Mutating a nanobody against a HalOD1 domain protein

The target was a HalOD1 output domain-containing protein from Halobacteriales, possibly a single domain of it. The site comprised a strand, a neighboring helix and the loop after that helix.

Target sequence: MDNNSTSGGDDRSASLTEYTYEIGRDEAPSVAVVRTVCALTDTEPTDLEPLYETIDPEGLDGIFTGAKDTAGPKSLSFEFGGCDVTVTYDEIRVSLPDEGTQS

Starting nanobody (VHH): DVQLVESGGGLVQPGGSLRLSCAYSGSSSSSAFYDWYRQAPGKERELVAGIKRSRRSGADSTNYADSVKGRFTISRDSAKNTVYLQMNSLKPEDTAVYYCNALTVEGNTIRDYWGQGTQVTVSS

Modelled complex:
């Protein structure tokens, strides 16, 4: 009866696979997000919703192309292309259901 | 130790044709995105064509830059782990080094691989 008794940080029902991608030295984080989501889904690059409908690409790039020791956030997370995406200075993390069942 | 090896470049007259090949030397299976890029001297590298294999259906889909639509065709031979770029009706502005790129899923890591490039020169 208490399947959610440890609700703080509890994720026992989730069946997600997390993938990582090291952002290229001269690659904009916004470009890396689109490339990685396209690689993990059956969506063509031209059919994926524009990233700006989810997050401002220039804002994203501005946050993560500067010095790591700035006062800005250490990471930023959002949903894009049916995936949970986390961007840091060094990498993109993309999570999606194990079965890969999505539209 | 995955490698991408491009071949098929050369000198050709305007209106001619070339077929570029990109051989993937890693595992026999890749669910990745293959792209052809090109870079002319003093210019930025630009996307020319891409091919993606659906992870569910196994069918390929393709995309092209506007400047090459109707003249270039990207294709894949999965048995040979090779991607081709058939280039027809070549123009002097197609002169560039052509690079193959693969974005692969390897376990839980997405990897980005680049070939060394092959020169295409279109000149009368």
């Amino acid at each position: 009866m208490d399947n959610n008794s440890t609700s703080g940080g509890d994720d026992r029902s989730a069946s997600l696979t997390e993938y990582t991608y090291e952002i290229g030295r001269d690659e904009a984080p916004s470009v890396a997000v689109v490339r990685t989501v396209c690689a993990l889904t059956d969506t063509e690059p031209t059919d994926l919703e524009p990233l700006y409908e989810t997050i401002d690409p220039e804002g994203l790039d501005g946050i993560f192309t500067g010095a790591k020791d700035t006062a800005g956030p250490k990471s930023l997370s959002f949903e894009f292309g049916g995936c949970d995406v986390t961007v840091t200075y060094d990498e993109i993390r993309v999570s999606l259901p194990d079965e890969g069942t999505q539209s | 130790d995955v490698q991408l090896v491009e071949s098929g470049g050369g000198l050709v007259q305007p209106g001619g044709s070339l077929r570029l090949s990109c051989a993937y030397s890693g595992s026999s299976s890749s669910s990745a995105f293959y792209d052809w890029y090109r870079q002319a001297p003093g210019k930025e590298r630009e996307l020319v064509a891409g091919i993606k294999r659906s992870r569910r259906s196994g069918a390929d889909s393709t995309n092209y830059a506007d400047s090459v639509k109707g003249r270039f065709t990207i294709s894949r031979d999965s048995a040979k782990n090779t991607v081709y770029l058939q280039m027809n009706s070549l123009k002097p502005e197609d002169t560039a080094v052509y690079y193959c790129n693969a974005l692969t899923v390897e376990g839980n890591t997405i990897r980005d691989y680049w070939g060394q490039g092959t020169q295409v020169t279109v000149s009368s």

All structures and binding effects here were predicted by computer, and none was measured. Numbering runs sequentially along each chain, not by an antibody scheme. Each step was compared with the parent sequence, meaning the best design so far, and mutations were carried forward only where stated.

1. L103F/N108G changed the binder's CDR3, where Leu103 lay against target Tyr21 and Arg35, and Asn108 shared a backbone hydrogen bond with target Thr20. Predicted affinity was far lower. No reliable binding mode emerged, and this step alone could not separate the two mutations.

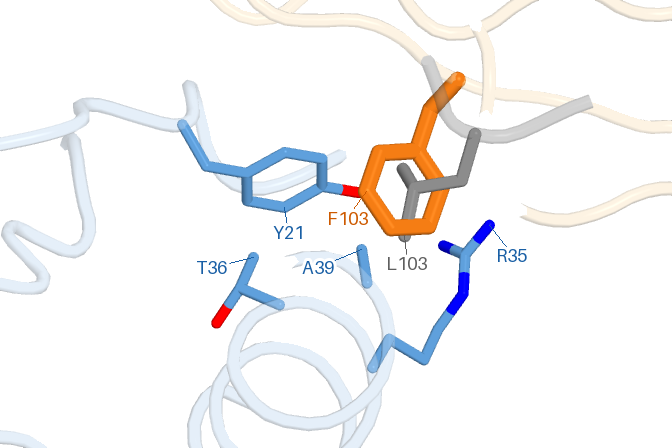
L103F overlaid on the parent's pose, with the old side chain gray, the new one orange, and target Tyr21, Arg35, Thr36 and Ala39 blue. Here and below, any dashes link polar atoms that lie close in one sampled model; only those that persist from model to model count as bonds in the text.

2. L103F/E106L replaced the same leucine along with Glu106, which had no lasting target contact. The pair was predicted to weaken binding. Phe103 added target Thr36 and Ala39 to leucine's partners, but binder Lys52 lost its bond to target Thr41, and binder Arg55 and Val105 stopped packing against target Leu40. The larger ring may have displaced its neighbors, though it was never tested alone.

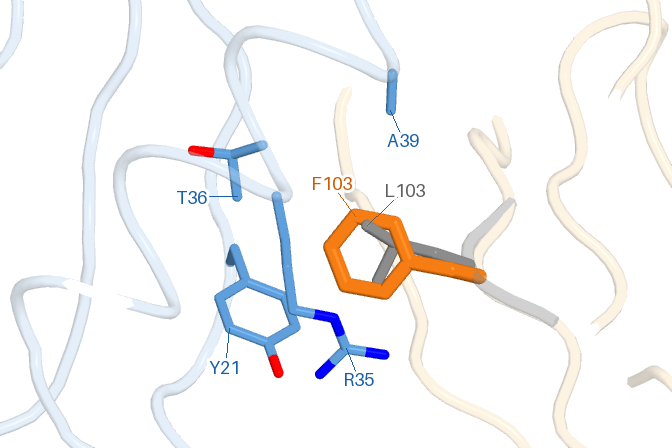
L103F beside target Tyr21, Arg35, Thr36 and Ala39.

3. N108G by itself removed the side chain of the residue paired with target Thr20. The variant was predicted to bind much more weakly and had no dependable pose. Glycine can make the same backbone bond, so its extra flexibility may have loosened the CDR3 turn.

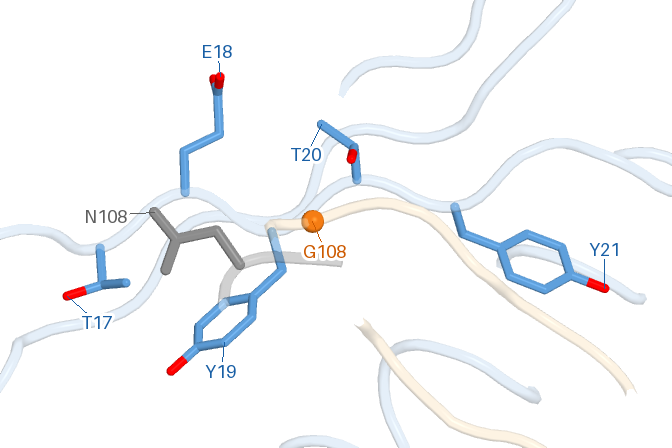
N108G overlaid on the parent's pose, along target Thr17 to Tyr21.

4. I110Y altered a CDR3 residue that nestled among target Tyr19, Tyr21, Thr36 and Leu40 and bonded backbone to backbone with Thr20. This was computed to be highly unfavorable. The nanobody could not be placed with confidence, probably because tyrosine was too bulky for this mostly hydrophobic groove between strand and helix.

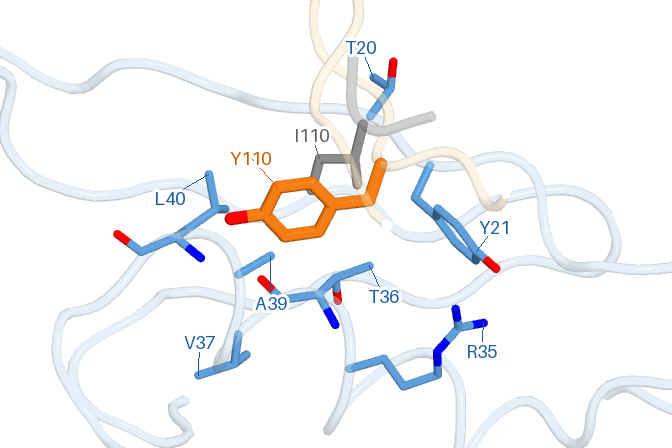
I110Y overlaid on the parent's pose, near target Tyr21, Thr36 and Leu40.

5. K52Q replaced the CDR2 lysine that hydrogen-bonded to the backbone of target Cys38, Thr41 and Thr43. It was expected to reduce affinity sharply, and no convincing complex formed. Lysine's compact charged tip suits the carbonyls exposed at a helix end, a role that shorter, neutral glutamine presumably could not fill.

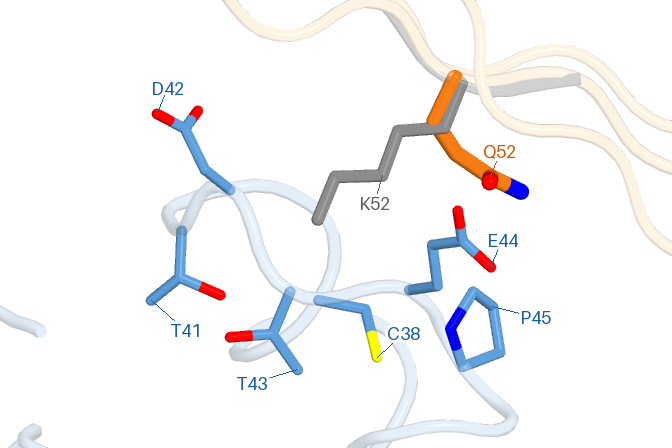
K52Q overlaid on the parent's pose, near target Cys38, Thr41 and Thr43.

6. R56S shortened a CDR2 residue that rested on target Asp42 and bonded to it through its own backbone. Predicted affinity was essentially unchanged, so the parent sequence stayed. Ser56 kept the backbone bond and added a side-chain hydrogen bond to Asp42, suggesting that arginine's length and charge were dispensable.

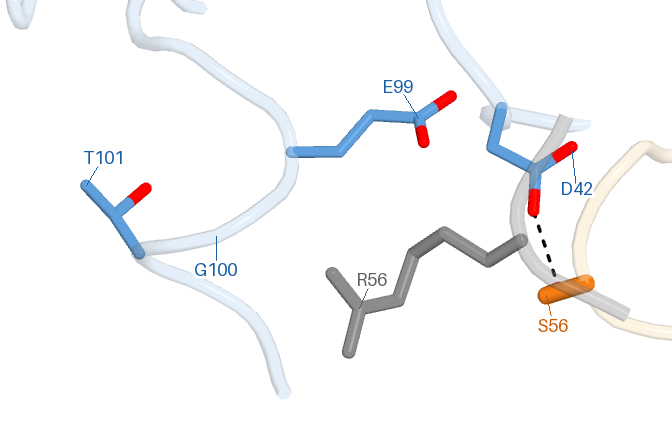
R56S with target Asp42 and Glu99.

7. R55V changed the adjacent arginine, whose side chain leaned on target Leu40 while its backbone bonded to target Asp42. The mutation was predicted to weaken binding greatly, leaving the pose uncertain. Short, beta-branched valine may have lacked the reach or distorted the loop.

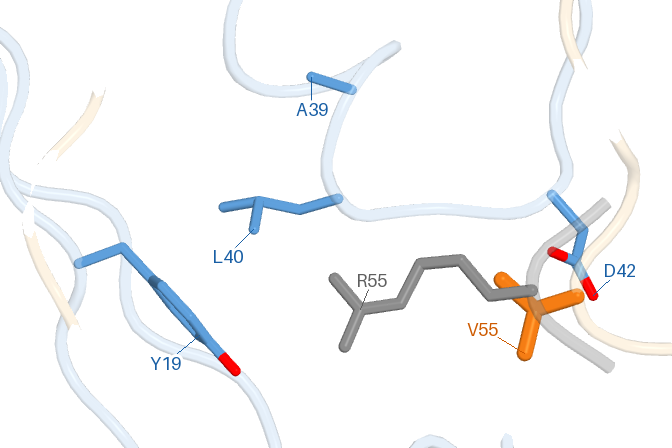
R55V overlaid on the parent's pose, near target Leu40 and Asp42.

8. R56P put proline where the binder's backbone had bonded to target Asp42. Predicted affinity was lower. Pro56 made no stable contact, and binder Lys52 traded its bonds to target Cys38 and Thr41 for a salt bridge and a hydrogen bond with Asp42. Binder Phe33 also left target Cys38. Unlike arginine and serine, proline has no backbone NH to donate, which likely helped rearrange the loop.

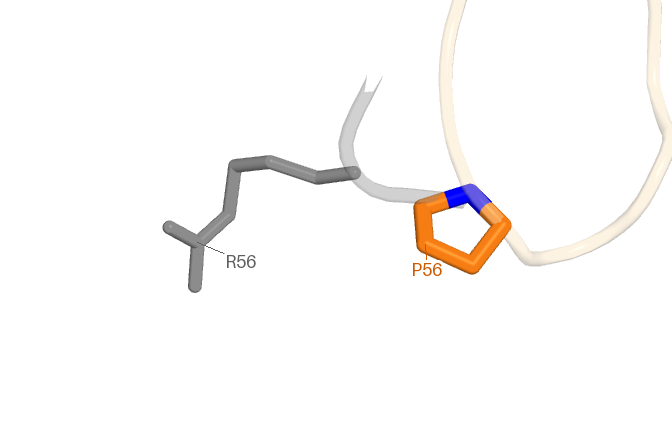
R56P, with the parent binder overlaid on the new pose.

9. I110F offered phenylalanine to the groove that isoleucine filled between target Tyr19, Tyr21, Thr36 and Leu40. The variant was predicted to bind far more weakly, with no trustworthy pose. Since phenylalanine lacks tyrosine's hydroxyl, the ring's size or shape was the likely problem in both cases.

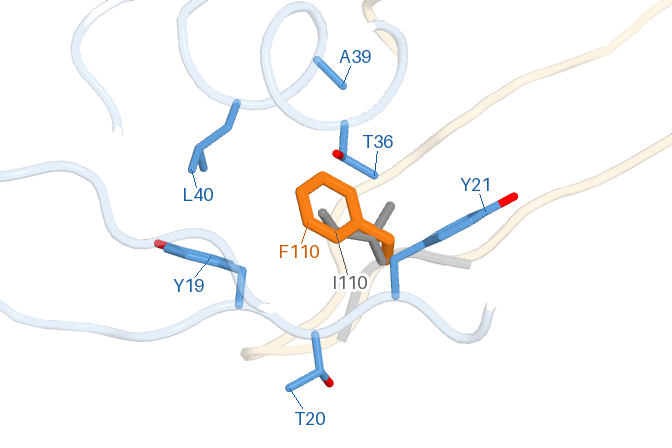
I110F among target Tyr19, Tyr21, Thr36 and Leu40.

10. K52R/R55L replaced both the lysine at the target's helix end and the arginine touching target Leu40 and Asp42. Together they were computed to be unfavorable. Arg52 lay against target Pro45 without any of lysine's hydrogen bonds, and Leu55 only grazed Asp42. Positive charge alone seemed insufficient at position 52, although either mutation could have caused the loss.

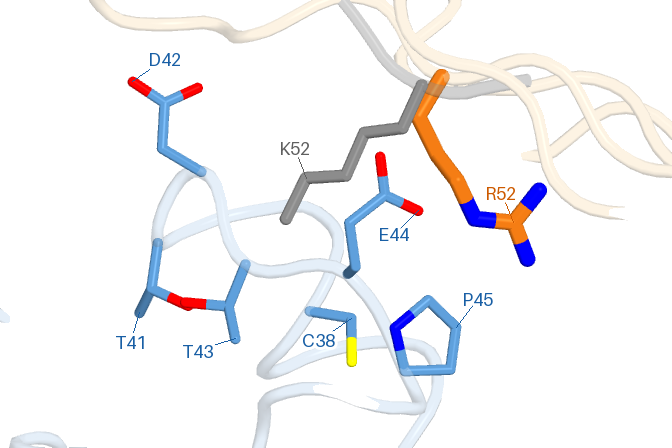
K52R with target Cys38, Thr41, Thr43 and Pro45.

11. T109W enlarged a CDR3 residue that just brushed target Thr20. It was expected to reduce affinity. Trp109 packed against target Thr20 and Glu22, and binder Lys52 against Glu44, but CDR2 lost hydrogen bonds to target Thr41 and Asp42 and packing with Leu40. Added contact on one side apparently cost the fit on the other.

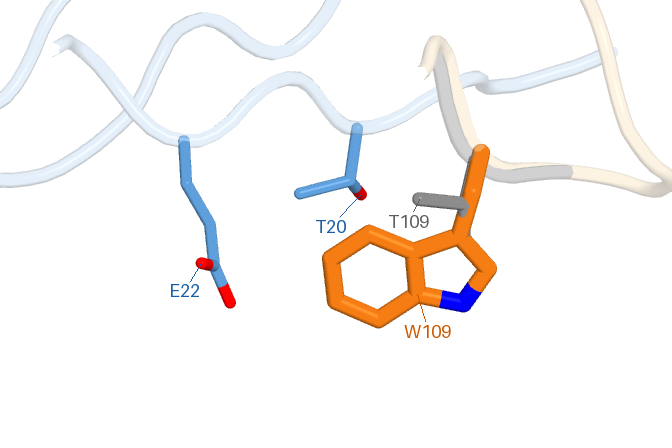
T109W next to target Thr20 and Glu22.

12. S54T/I110F changed a CDR2 serine hydrogen-bonded to target Asp42, together with the isoleucine in the groove. Predicted affinity fell steeply, and no credible binding mode remained. I110F had done the same alone, so little could be learned about threonine beyond its failure to compensate.

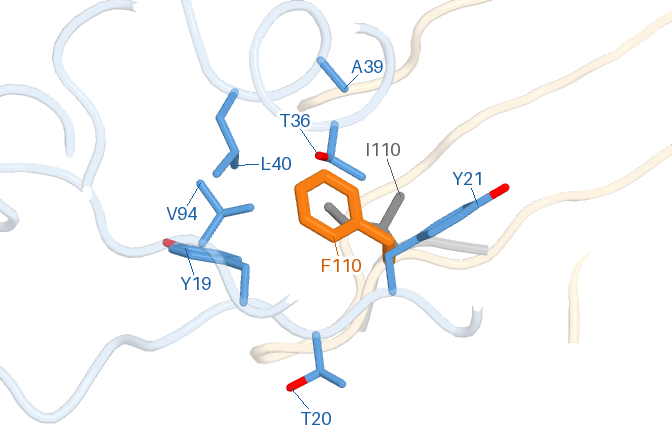
I110F with target Tyr19, Tyr21, Thr36, Leu40 and Val94.

13. F33D put a charge in CDR1, where phenylalanine had covered target Cys38 and Ala39. This was predicted to weaken binding. The nanobody adopted a different pose, with Asp33 merely skimming target Ser75, Leu76 and Ser77. The original nonpolar patch probably offered a carboxylate nothing in return for shedding its water.

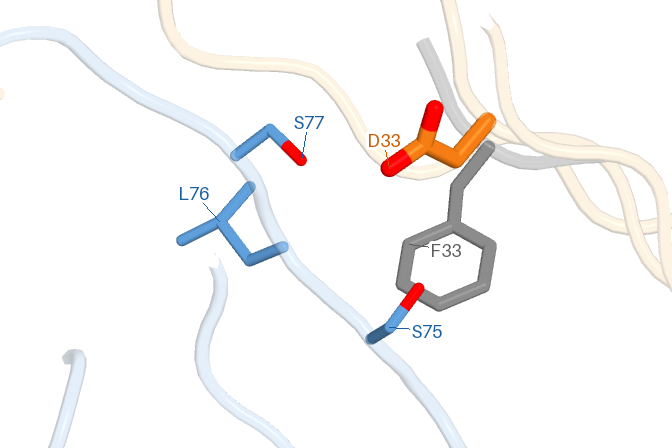
F33D near target Ser75, Leu76 and Ser77, with the parent binder overlaid on the new pose.

14. F33I/S54R replaced the phenylalanine on target Cys38 and Ala39 and the serine bonded to target Asp42. The variant was predicted to bind more tightly and became the parent sequence. Ile33 sat on Ala39, and Arg54 lay along target Glu44 and formed a salt bridge with it, while binder Arg55 stopped packing against target Leu40. A new charge pair, with position 33 still hydrophobic, plausibly explained the gain, but neither mutation was tested separately.

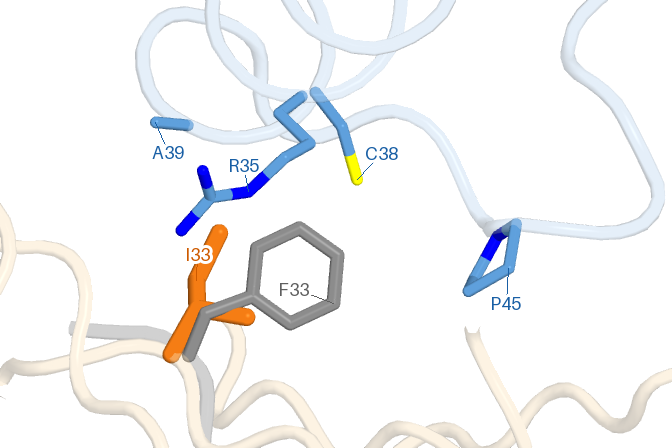
F33I with target Arg35, Cys38, Ala39 and Pro45.

15. V105P/N108G changed the CDR3 valine touching target Tyr19, Ala39 and Leu40 and the asparagine paired with target Thr20. The combination was computed to be unfavorable. Pro105 retained Tyr19 and Leu40 but lost Ala39, and Gly108 kept the backbone bond. Such small contact changes explained little, though glycine's flexibility may again have mattered.

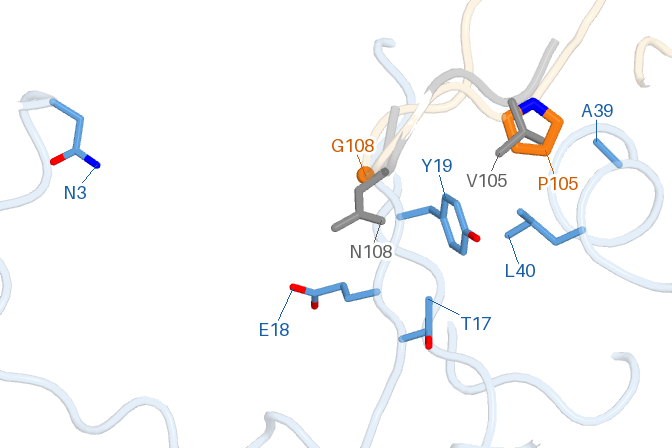
V105P/N108G near target Glu18, Tyr19, Ala39 and Leu40.

16. R55Y/R56Y replaced two CDR2 arginines. In this parent sequence, Arg55 hydrogen-bonded to target Asp42 and the Leu40 backbone, while Arg56 scarcely reached Asp42. Predicted affinity was much lower. Tyr55 kept only its backbone bond to Asp42, Tyr56 packed against that residue, and the pose shifted. The lost Leu40 bond, added ring bulk or reduced positive charge facing an acidic loop could each have contributed.

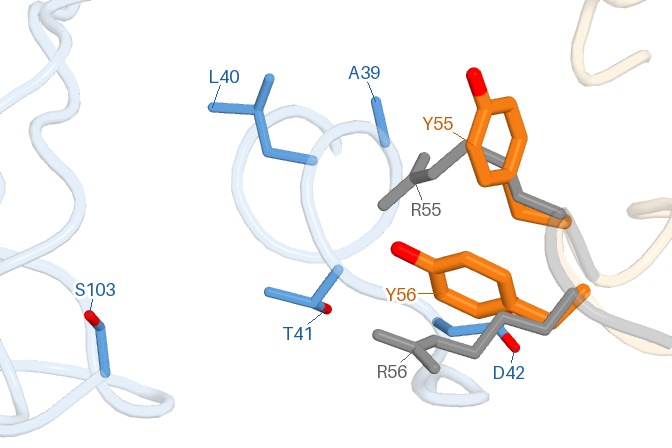
R55Y/R56Y beside target Ala39, Leu40, Thr41 and Asp42.

17. S31R lengthened a CDR1 residue that had no persistent target contact. It was expected to enhance affinity and was kept. Arg31 hydrogen-bonded to target Tyr19, probably because it could span a gap that serine could not.

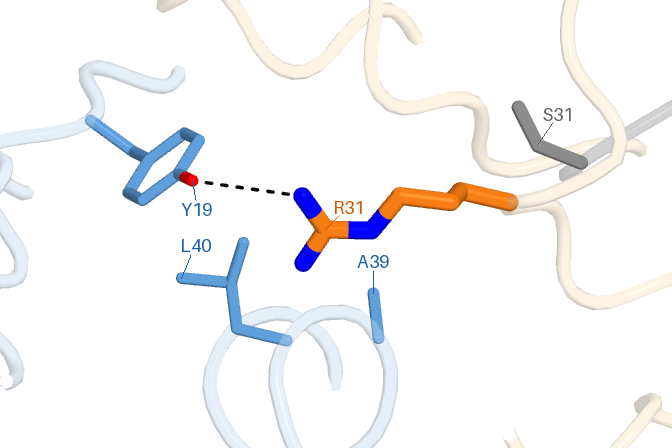
S31R near target Tyr19, Ala39 and Leu40, with the parent binder overlaid on the new pose.

The best design overall carried S31R/F33I/S54R. It had a confidently modelled interface and was predicted to bind far more tightly than the starting nanobody.

Final sequence: DVQLVESGGGLVQPGGSLRLSCAYSGSSSSRAIYDWYRQAPGKERELVAGIKRRRRSGADSTNYADSVKGRFTISRDSAKNTVYLQMNSLKPEDTAVYYCNALTVEGNTIRDYWGQGTQVTVSS

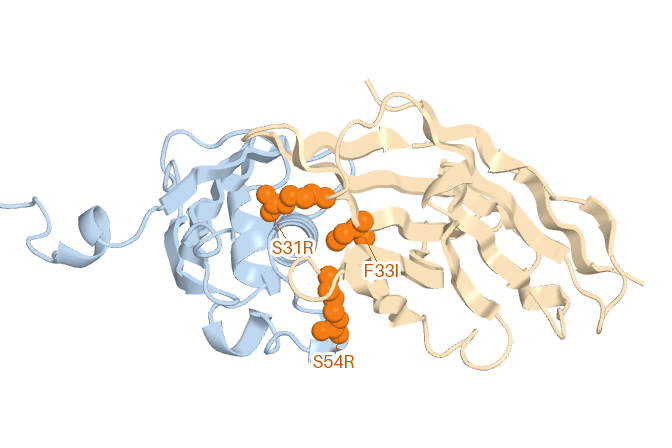
The final complex, with the target pale blue, the binder pale orange and the S31R/F33I/S54R side chains as orange spheres.

The predictions favored a binder that held both the target's strand and its helix end. In CDR3, that meant Asn108 and Ile110 pairing with the backbone of target Thr20, and aliphatic side chains at 103, 105 and 110 covering the surface around target Tyr19, Tyr21 and Leu40. Binder Asn101 and Asp112 engaged target Arg35 but were never varied.

In CDR2, they favored lysine at 52 for the helix-end carbonyls, arginine at 55, and a backbone at 55 and 56 able to bond to target Asp42, with serine as acceptable as arginine at 56. Predicted gains came from a long hydrogen-bond donor at 31 and from hydrophobic Ile33 combined with Arg54 opposite target Glu44.

The predictions argued against aromatic rings at 110, tryptophan at 109, glycine at 108, glutamine at 52, valine at 55, proline at 56 and aspartate at 33. They also warned against judging a larger side chain by its own new contacts when the interface gave way elsewhere.